Student: The target is a bacterial DUF2769 domain-containing protein.

Target sequence: MAVKPIPFNTETVMKCQCTKCPVQADSACVKGKMSGMKAAMMKNPLQKEDVPGMYCSTGRATCGDTDFSKMCICMTCPIWEEYKLAEGKPMGYFCRDGASM

Starting binder: SNLLDKFFFKMIIEDIIHKILQPVYEIHNKIIKKIIKIIKKKTGKEDDEELERELQDKLQYIFQKRIRKIIKKMHKILKKILQ

Predicted structure:
Amino acid sequence: MAVKPIPFNTETVMKCQCTKCPVQADSACVKGKMSGMKAAMMKNPLQKEDVPGMYCSTGRATCGDTDFSKMCICMTCPIWEEYKLAEGKPMGYFCRDGASM
Amino acid sequence: SNLLDKFFFKMIIEDIIHKILQPVYEIHNKIIKKIIKIIKKKTGKEDDEELERELQDKLQYIFQKRIRKIIKKMHKILKKILQ
Repeated sequence: MAVKPIPFNTETVMKCQCTKCPVQADSACVKGKMSGMKAAMMKNPLQKEDVPGMYCSTGRATCGDTDFSKMCICMTCPIWEEYKLAEGKPMGYFCRDGASM
Repeated sequence: SNLLDKFFFKMIIEDIIHKILQPVYEIHNKIIKKIIKIIKKKTGKEDDEELERELQDKLQYIFQKRIRKIIKKMHKILKKILQ
């Protein structure tokens, strides 16, 4: 019954594939966050608001101009396999539906 | 630092992989949506959003399981080429 928690830290952000996701590809909001990504990665602690990813850990995306009609690639992500996200819900689109439970 | 260098090198490899796979993602998404449409029509449940969600989850799992294996292989190849 215990779900392995997904930490939000430099290591997991480095594994995250959300910046490559078709859902976020045309978002000006996400592009803005990407332009500040180097600075965001140097903060201690990391701020979830700065990172356009890790929604499986942190919850729904705050950028509102993403396209959920595009294919989600969460199941290709190393985090998916490492934290066995197939055993939880949702089965992808964490950016829309919230963190893995 | 050395960790940031590793991160950016990994990002380059992943950028190449996902750019190559973009047409594959588009085709798979279209196929998944078409299959769902056909099943919902044949079962008479065109407005059943729970059914659509379940079908989407199962079909994505099947397709992306294979894509994940391909990504692992491409990563190994590109790492050798770019080392």

Tutor: Every structure and outcome here is a computational prediction, not a measurement.

Student: Binder H18 hydrogen-bonds to target Q17 and rests against K20. What does H18T do?

Tutor: The mutant ranks far worse than the start, and the model cannot place it reliably. Perhaps threonine, short and branched near the backbone, fits this helical site poorly.

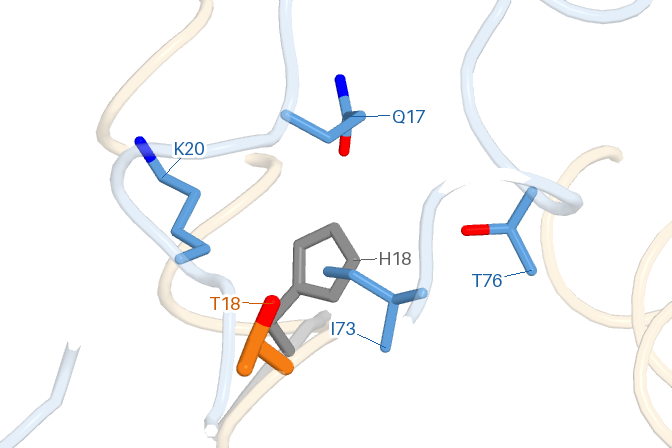
H18T near target Q17 and K20, with the old side chain gray, the new one orange and target residues blue. Only one of the repeated predictions is pictured each time, with dashes for its possible hydrogen bonds; the text goes by what most predictions agree on, which may be fewer bonds.

Student: What about E14R, R68Y and K72M? E14 hydrogen-bonds to target Q17, R68 touches target T76 and the M75 backbone, and K72 pairs with target E81.

Tutor: Together they are predicted to diminish binding. No dependable arrangement emerges, and no single change can be blamed.

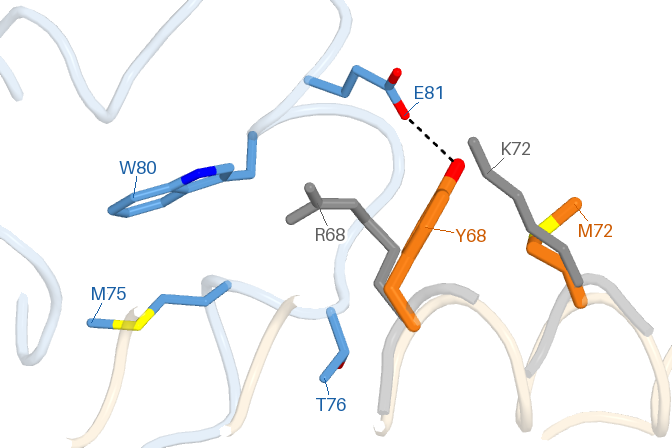
R68Y and K72M near target M75, T76 and E81.

Student: Binder L3 lies against target M14. How does L3Y fare?

Tutor: It ranks about the same, so the start remains the current lead. Tyrosine only grazes target T10 and M14, suggesting its extra bulk goes unused.

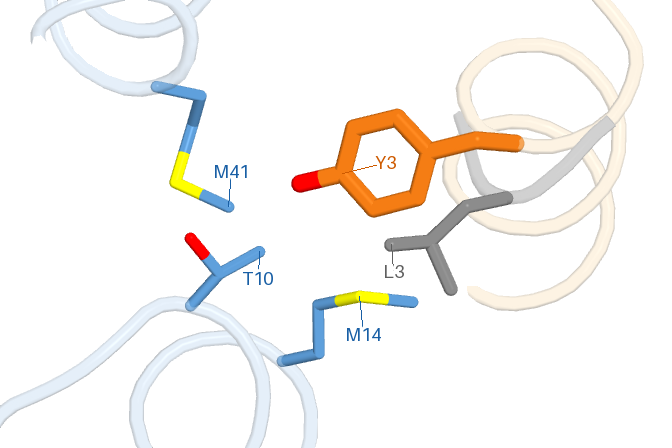
L3Y beside target T10 and M14.

Student: And K72D, reversing the charge that pairs with target E81?

Tutor: Predicted affinity is essentially unchanged, and the change is not kept. Aspartate finds no lasting partner, so that salt bridge seems dispensable.

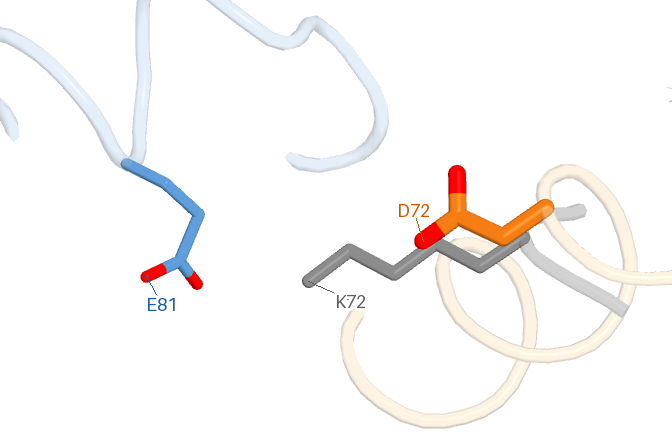
K72D with target E81.

Student: Binder Q64 touches target M71, I73, M75 and T76, and hydrogen-bonds to the C72 and M75 backbones. What happens with Q64L?

Tutor: This mutant ranks better and becomes the current lead. Leucine gives up the hydrogen bonds but packs against the same side chains. They are largely nonpolar, which probably suits leucine better than glutamine's amide.

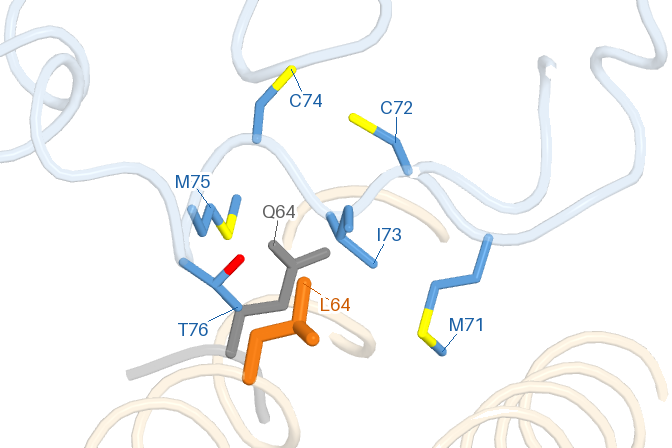
Q64L among target M71, I73, M75 and T76.

Student: Next are E26D, Q56E and D57N. E26 has no steady contact, Q56 brushes target Y93, and D57 rests on target M91.

Tutor: The trio is predicted to boost binding and joins L64 in the current lead. D26 forms a salt bridge with target K70, E56 still brushes Y93, and N57 adds packing on target M75 and a hydrogen bond to the M91 backbone. Either new polar link could help, but neither is tested alone.

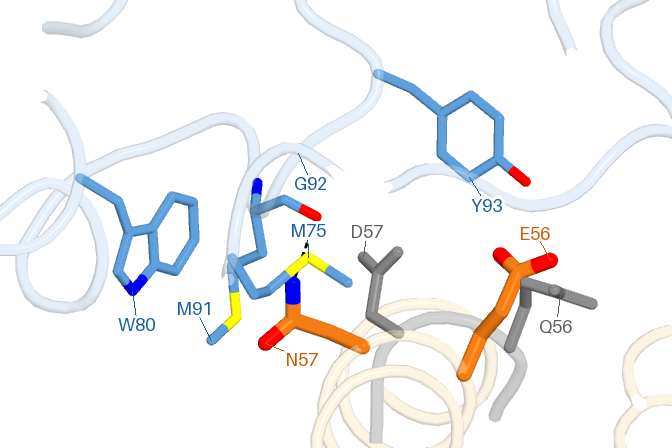
D57N and Q56E near target M75, M91 and Y93.

Student: What of reverting with D26E, E56Q and L64Q? D26 pairs with target K70, E56 skims target Y93, and L64 covers target M71, I73 and T76.

Tutor: Predicted affinity is far lower. Q64 regains its backbone hydrogen bonds and Q56 bonds to target Y93, while E26 loses K70. Those bonds apparently cannot replace the leucine and the salt bridge.

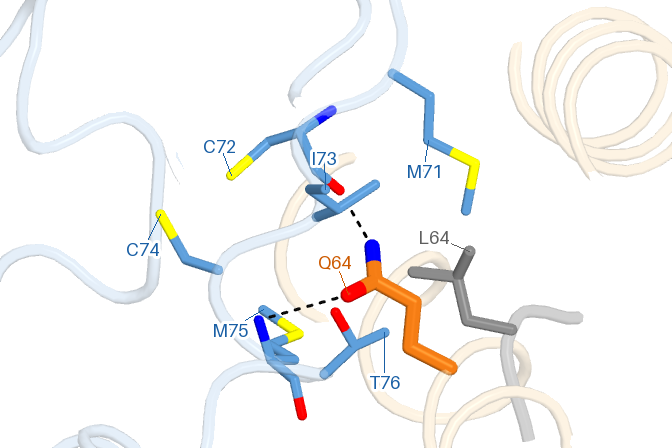
L64Q among target C72, I73, M75 and T76.

Student: How about R53I, Q60Y and F63I? R53 touches target M91 near the like-charged R96, Q60 contacts target M71, M75 and Y93, and F63 leans on M71.

Tutor: The mutant underperforms in silico. Y60 keeps a hydrogen bond to target Y93, but neither isoleucine holds a steady contact. Lost packing on the target's methionines may be the cost.

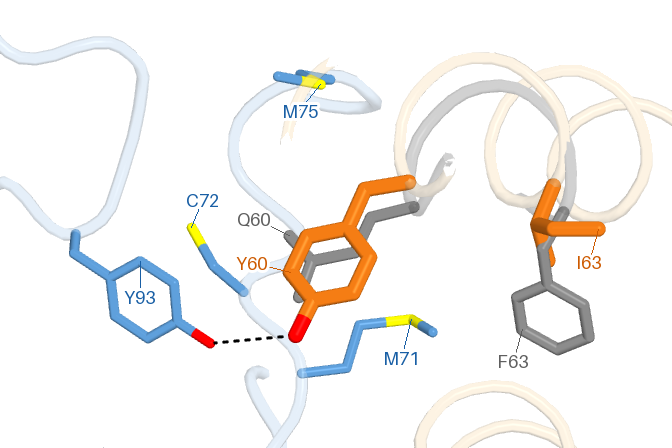
Q60Y and F63I near target M71, M75 and Y93.

Student: Binder Y61 sits against target M75. What does Y61R give?

Tutor: It is less likely to bind, by the model. Arginine reaches target W80 and A86 as well as M75, but salt bridges to target K20 and K89 disappear elsewhere. A charge may be unwelcome among these nonpolar neighbors.

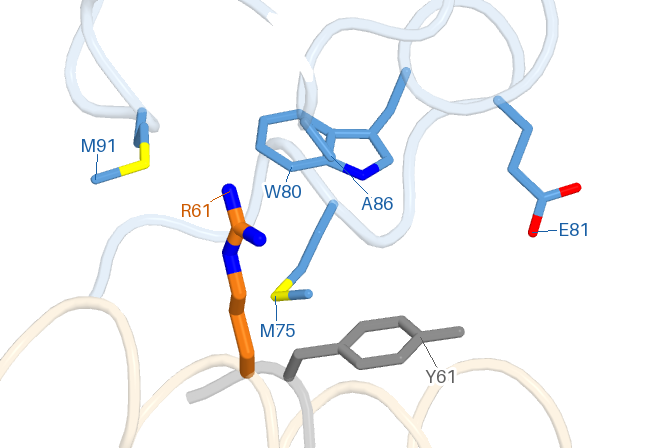
Y61R beside target M75, W80 and A86.

Student: And F8W, where the phenylalanine meets target M37, K38 and M41?

Tutor: That ranks worse. Tryptophan keeps M37 and K38 but loses M41, so the larger ring may fit this target helix less well.

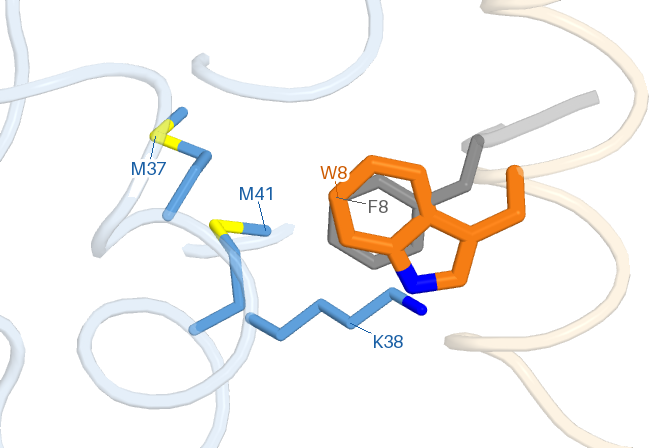
F8W with target M37, K38 and M41.

Student: Consider F7I, Y25I and Q60L. F7 touches target M14 and M37, Y25 rests on target P22, and Q60 meets target M71 and M75 while hydrogen-bonding to Y93.

Tutor: These are predicted to diminish binding sharply, leaving no trustworthy placement. Losing two aromatic rings and a hydrogen-bonding amide could all contribute.

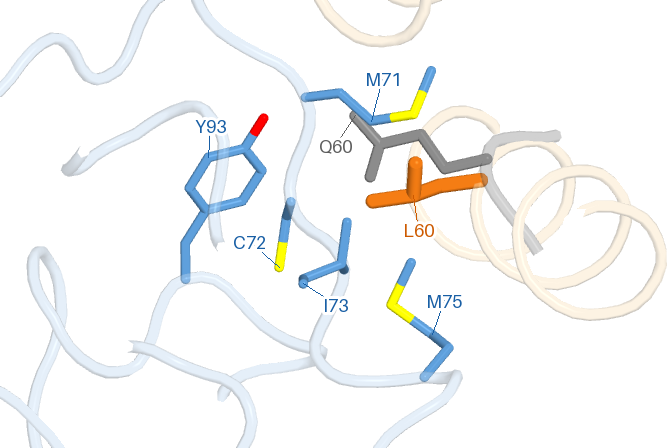
Q60L overlaid on the earlier design's pose, near target M71, M75 and Y93.

Student: What about L64K, at the leucine facing target M71, I73 and T76?

Tutor: It ranks far worse, and the model settles on no clear complex. Burying a charge against that mostly nonpolar patch is probably costly.

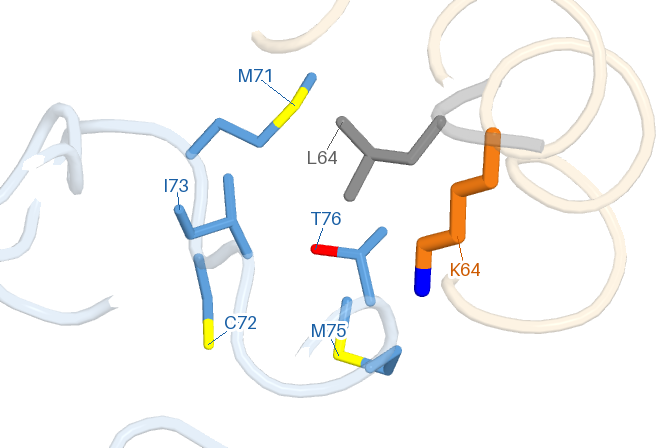
L64K overlaid on the earlier design's pose, near target M71, I73 and T76.

Student: Then M11I, R53Y and N57V? M11 touches target T19 and M34, R53 lies on target M91, and N57 contacts target M75 and M91, bonding to the latter's backbone.

Tutor: This mutant underperforms heavily in silico. I11 retains only M34, Y53 hydrogen-bonds to the target backbone at M91 and G92, and V57 trades its partners for target Y93. The losses at binder positions 11 and 57 may outweigh the gains, though their effects cannot be separated.

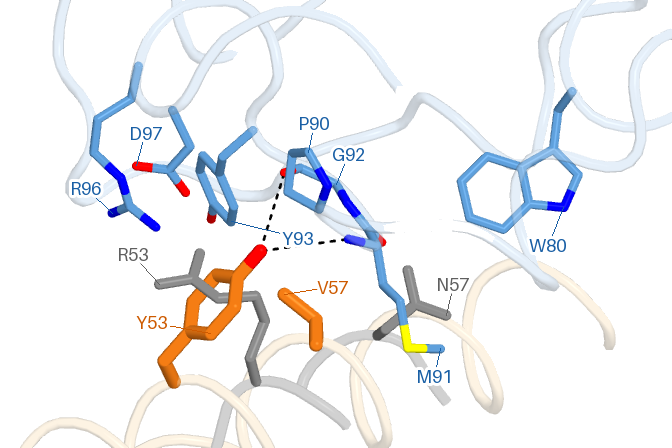
R53Y and N57V near target M91, G92 and Y93.

Student: What do F7R, Y25F and R53G do? F7 lies against target M14 and M37, Y25 against target P22, and R53 against target M91.

Tutor: By the model, binding is far less likely, and the pose is uncertain. Arginine among methionines, a missing hydroxyl and a helix-loosening glycine are all possible causes.

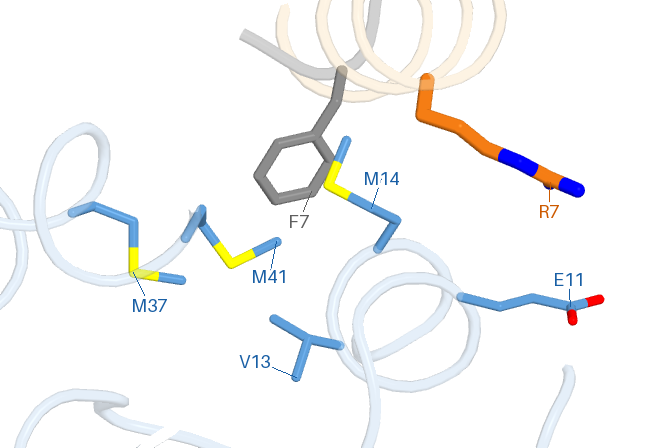
F7R near target V13, M14 and M37.

Student: And N29I, Q60W and L64R? All three old residues touch target M71. N29 also bonds to the target's S69 backbone, and Q60 to its Y93.

Tutor: Predicted affinity is much lower, with no reliable contacts to inspect. R64 recalls the charge introduced by L64K, but the other changes may also hurt.

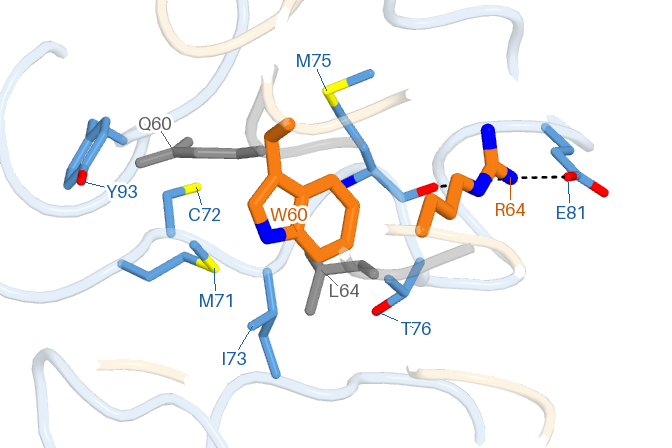
L64R and Q60W near target M71, I73, T76 and Y93.

Student: In the current lead, H18 rests on target K20. How does H18N do?

Tutor: It outperforms the current lead in silico and takes its place. Asparagine packs against target K20 and C21 and hydrogen-bonds to the C21 backbone. Nearby, binder E14 swaps its salt bridge with target K20 for a hydrogen bond to T19. The amide may offer a geometry that histidine and threonine lack, although threonine appears only in an earlier background.

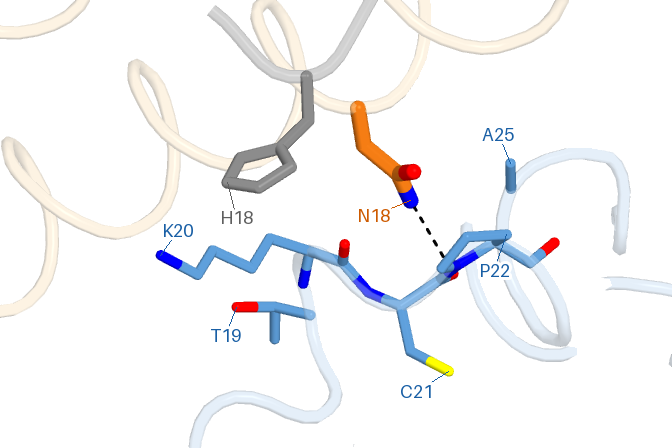
H18N beside target T19, K20 and C21.

Student: What does L64H do at the contact with target M71, I73 and T76?

Tutor: It ranks about level, so leucine stays. Histidine keeps those neighbors and hydrogen-bonds to the target's C72 backbone. Some polarity therefore seems tolerable here, perhaps because a mostly neutral ring can still pack well.

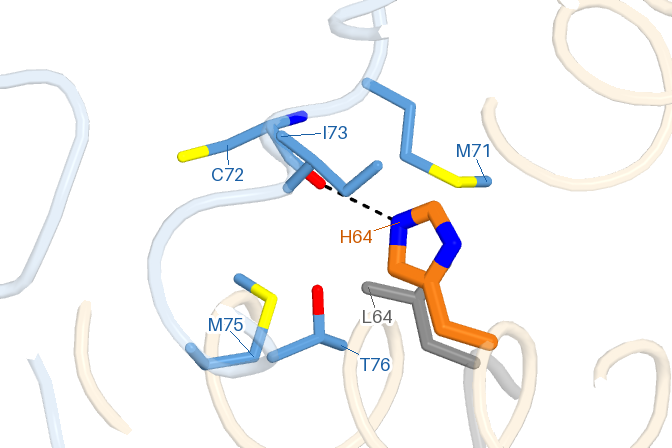
L64H among target M71, C72, I73 and T76.

Student: Which design is best overall?

Tutor: The one carrying H18N, E26D, Q56E, D57N and Q64L. It ranks far better than the start, and its interface is confidently predicted.

Final binder: SNLLDKFFFKMIIEDIINKILQPVYDIHNKIIKKIIKIIKKKTGKEDDEELERELENKLQYIFLKRIRKIIKKMHKILKKILQ

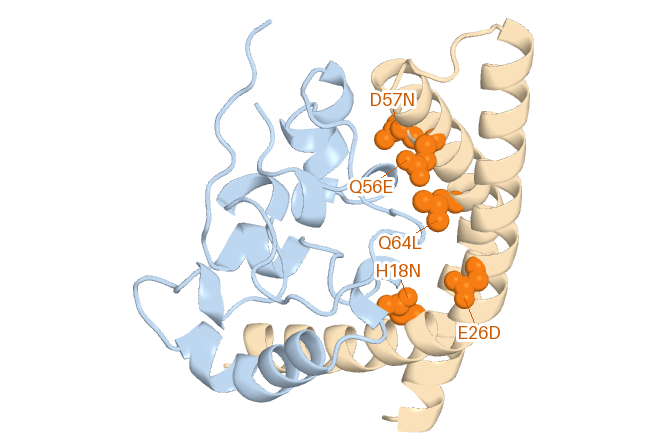
The whole final complex, with the target pale blue, the binder pale orange and side chains that differ from the start as orange spheres.

Student: So what does this target want from a binder?

Tutor: The predictions favor nonpolar packing on its methionine-rich patches, supported by short polar side chains. On the binder's first helix, F7, F8 and M11 cover target M14, M34, M37 and M41, Y25 lies on target P22 and M71, and asparagine at 18 reaches the target's C21 backbone. On the second helix, position 64 favors leucine, or about equally histidine, against target M71, I73 and T76, with Y61 on target M75 and Q60 bonding to target Y93.

Binder D26, facing target K70, and N57, facing target M91, are favored as part of a group with E56. Binder positions 3 and 72 appear more forgiving. The predictions argue against positive charge at 61 or 64, threonine at 18 and tryptophan at 8. More tentatively, since the evidence comes from combined changes, they also discourage replacing binder F7, Y25 or Q60.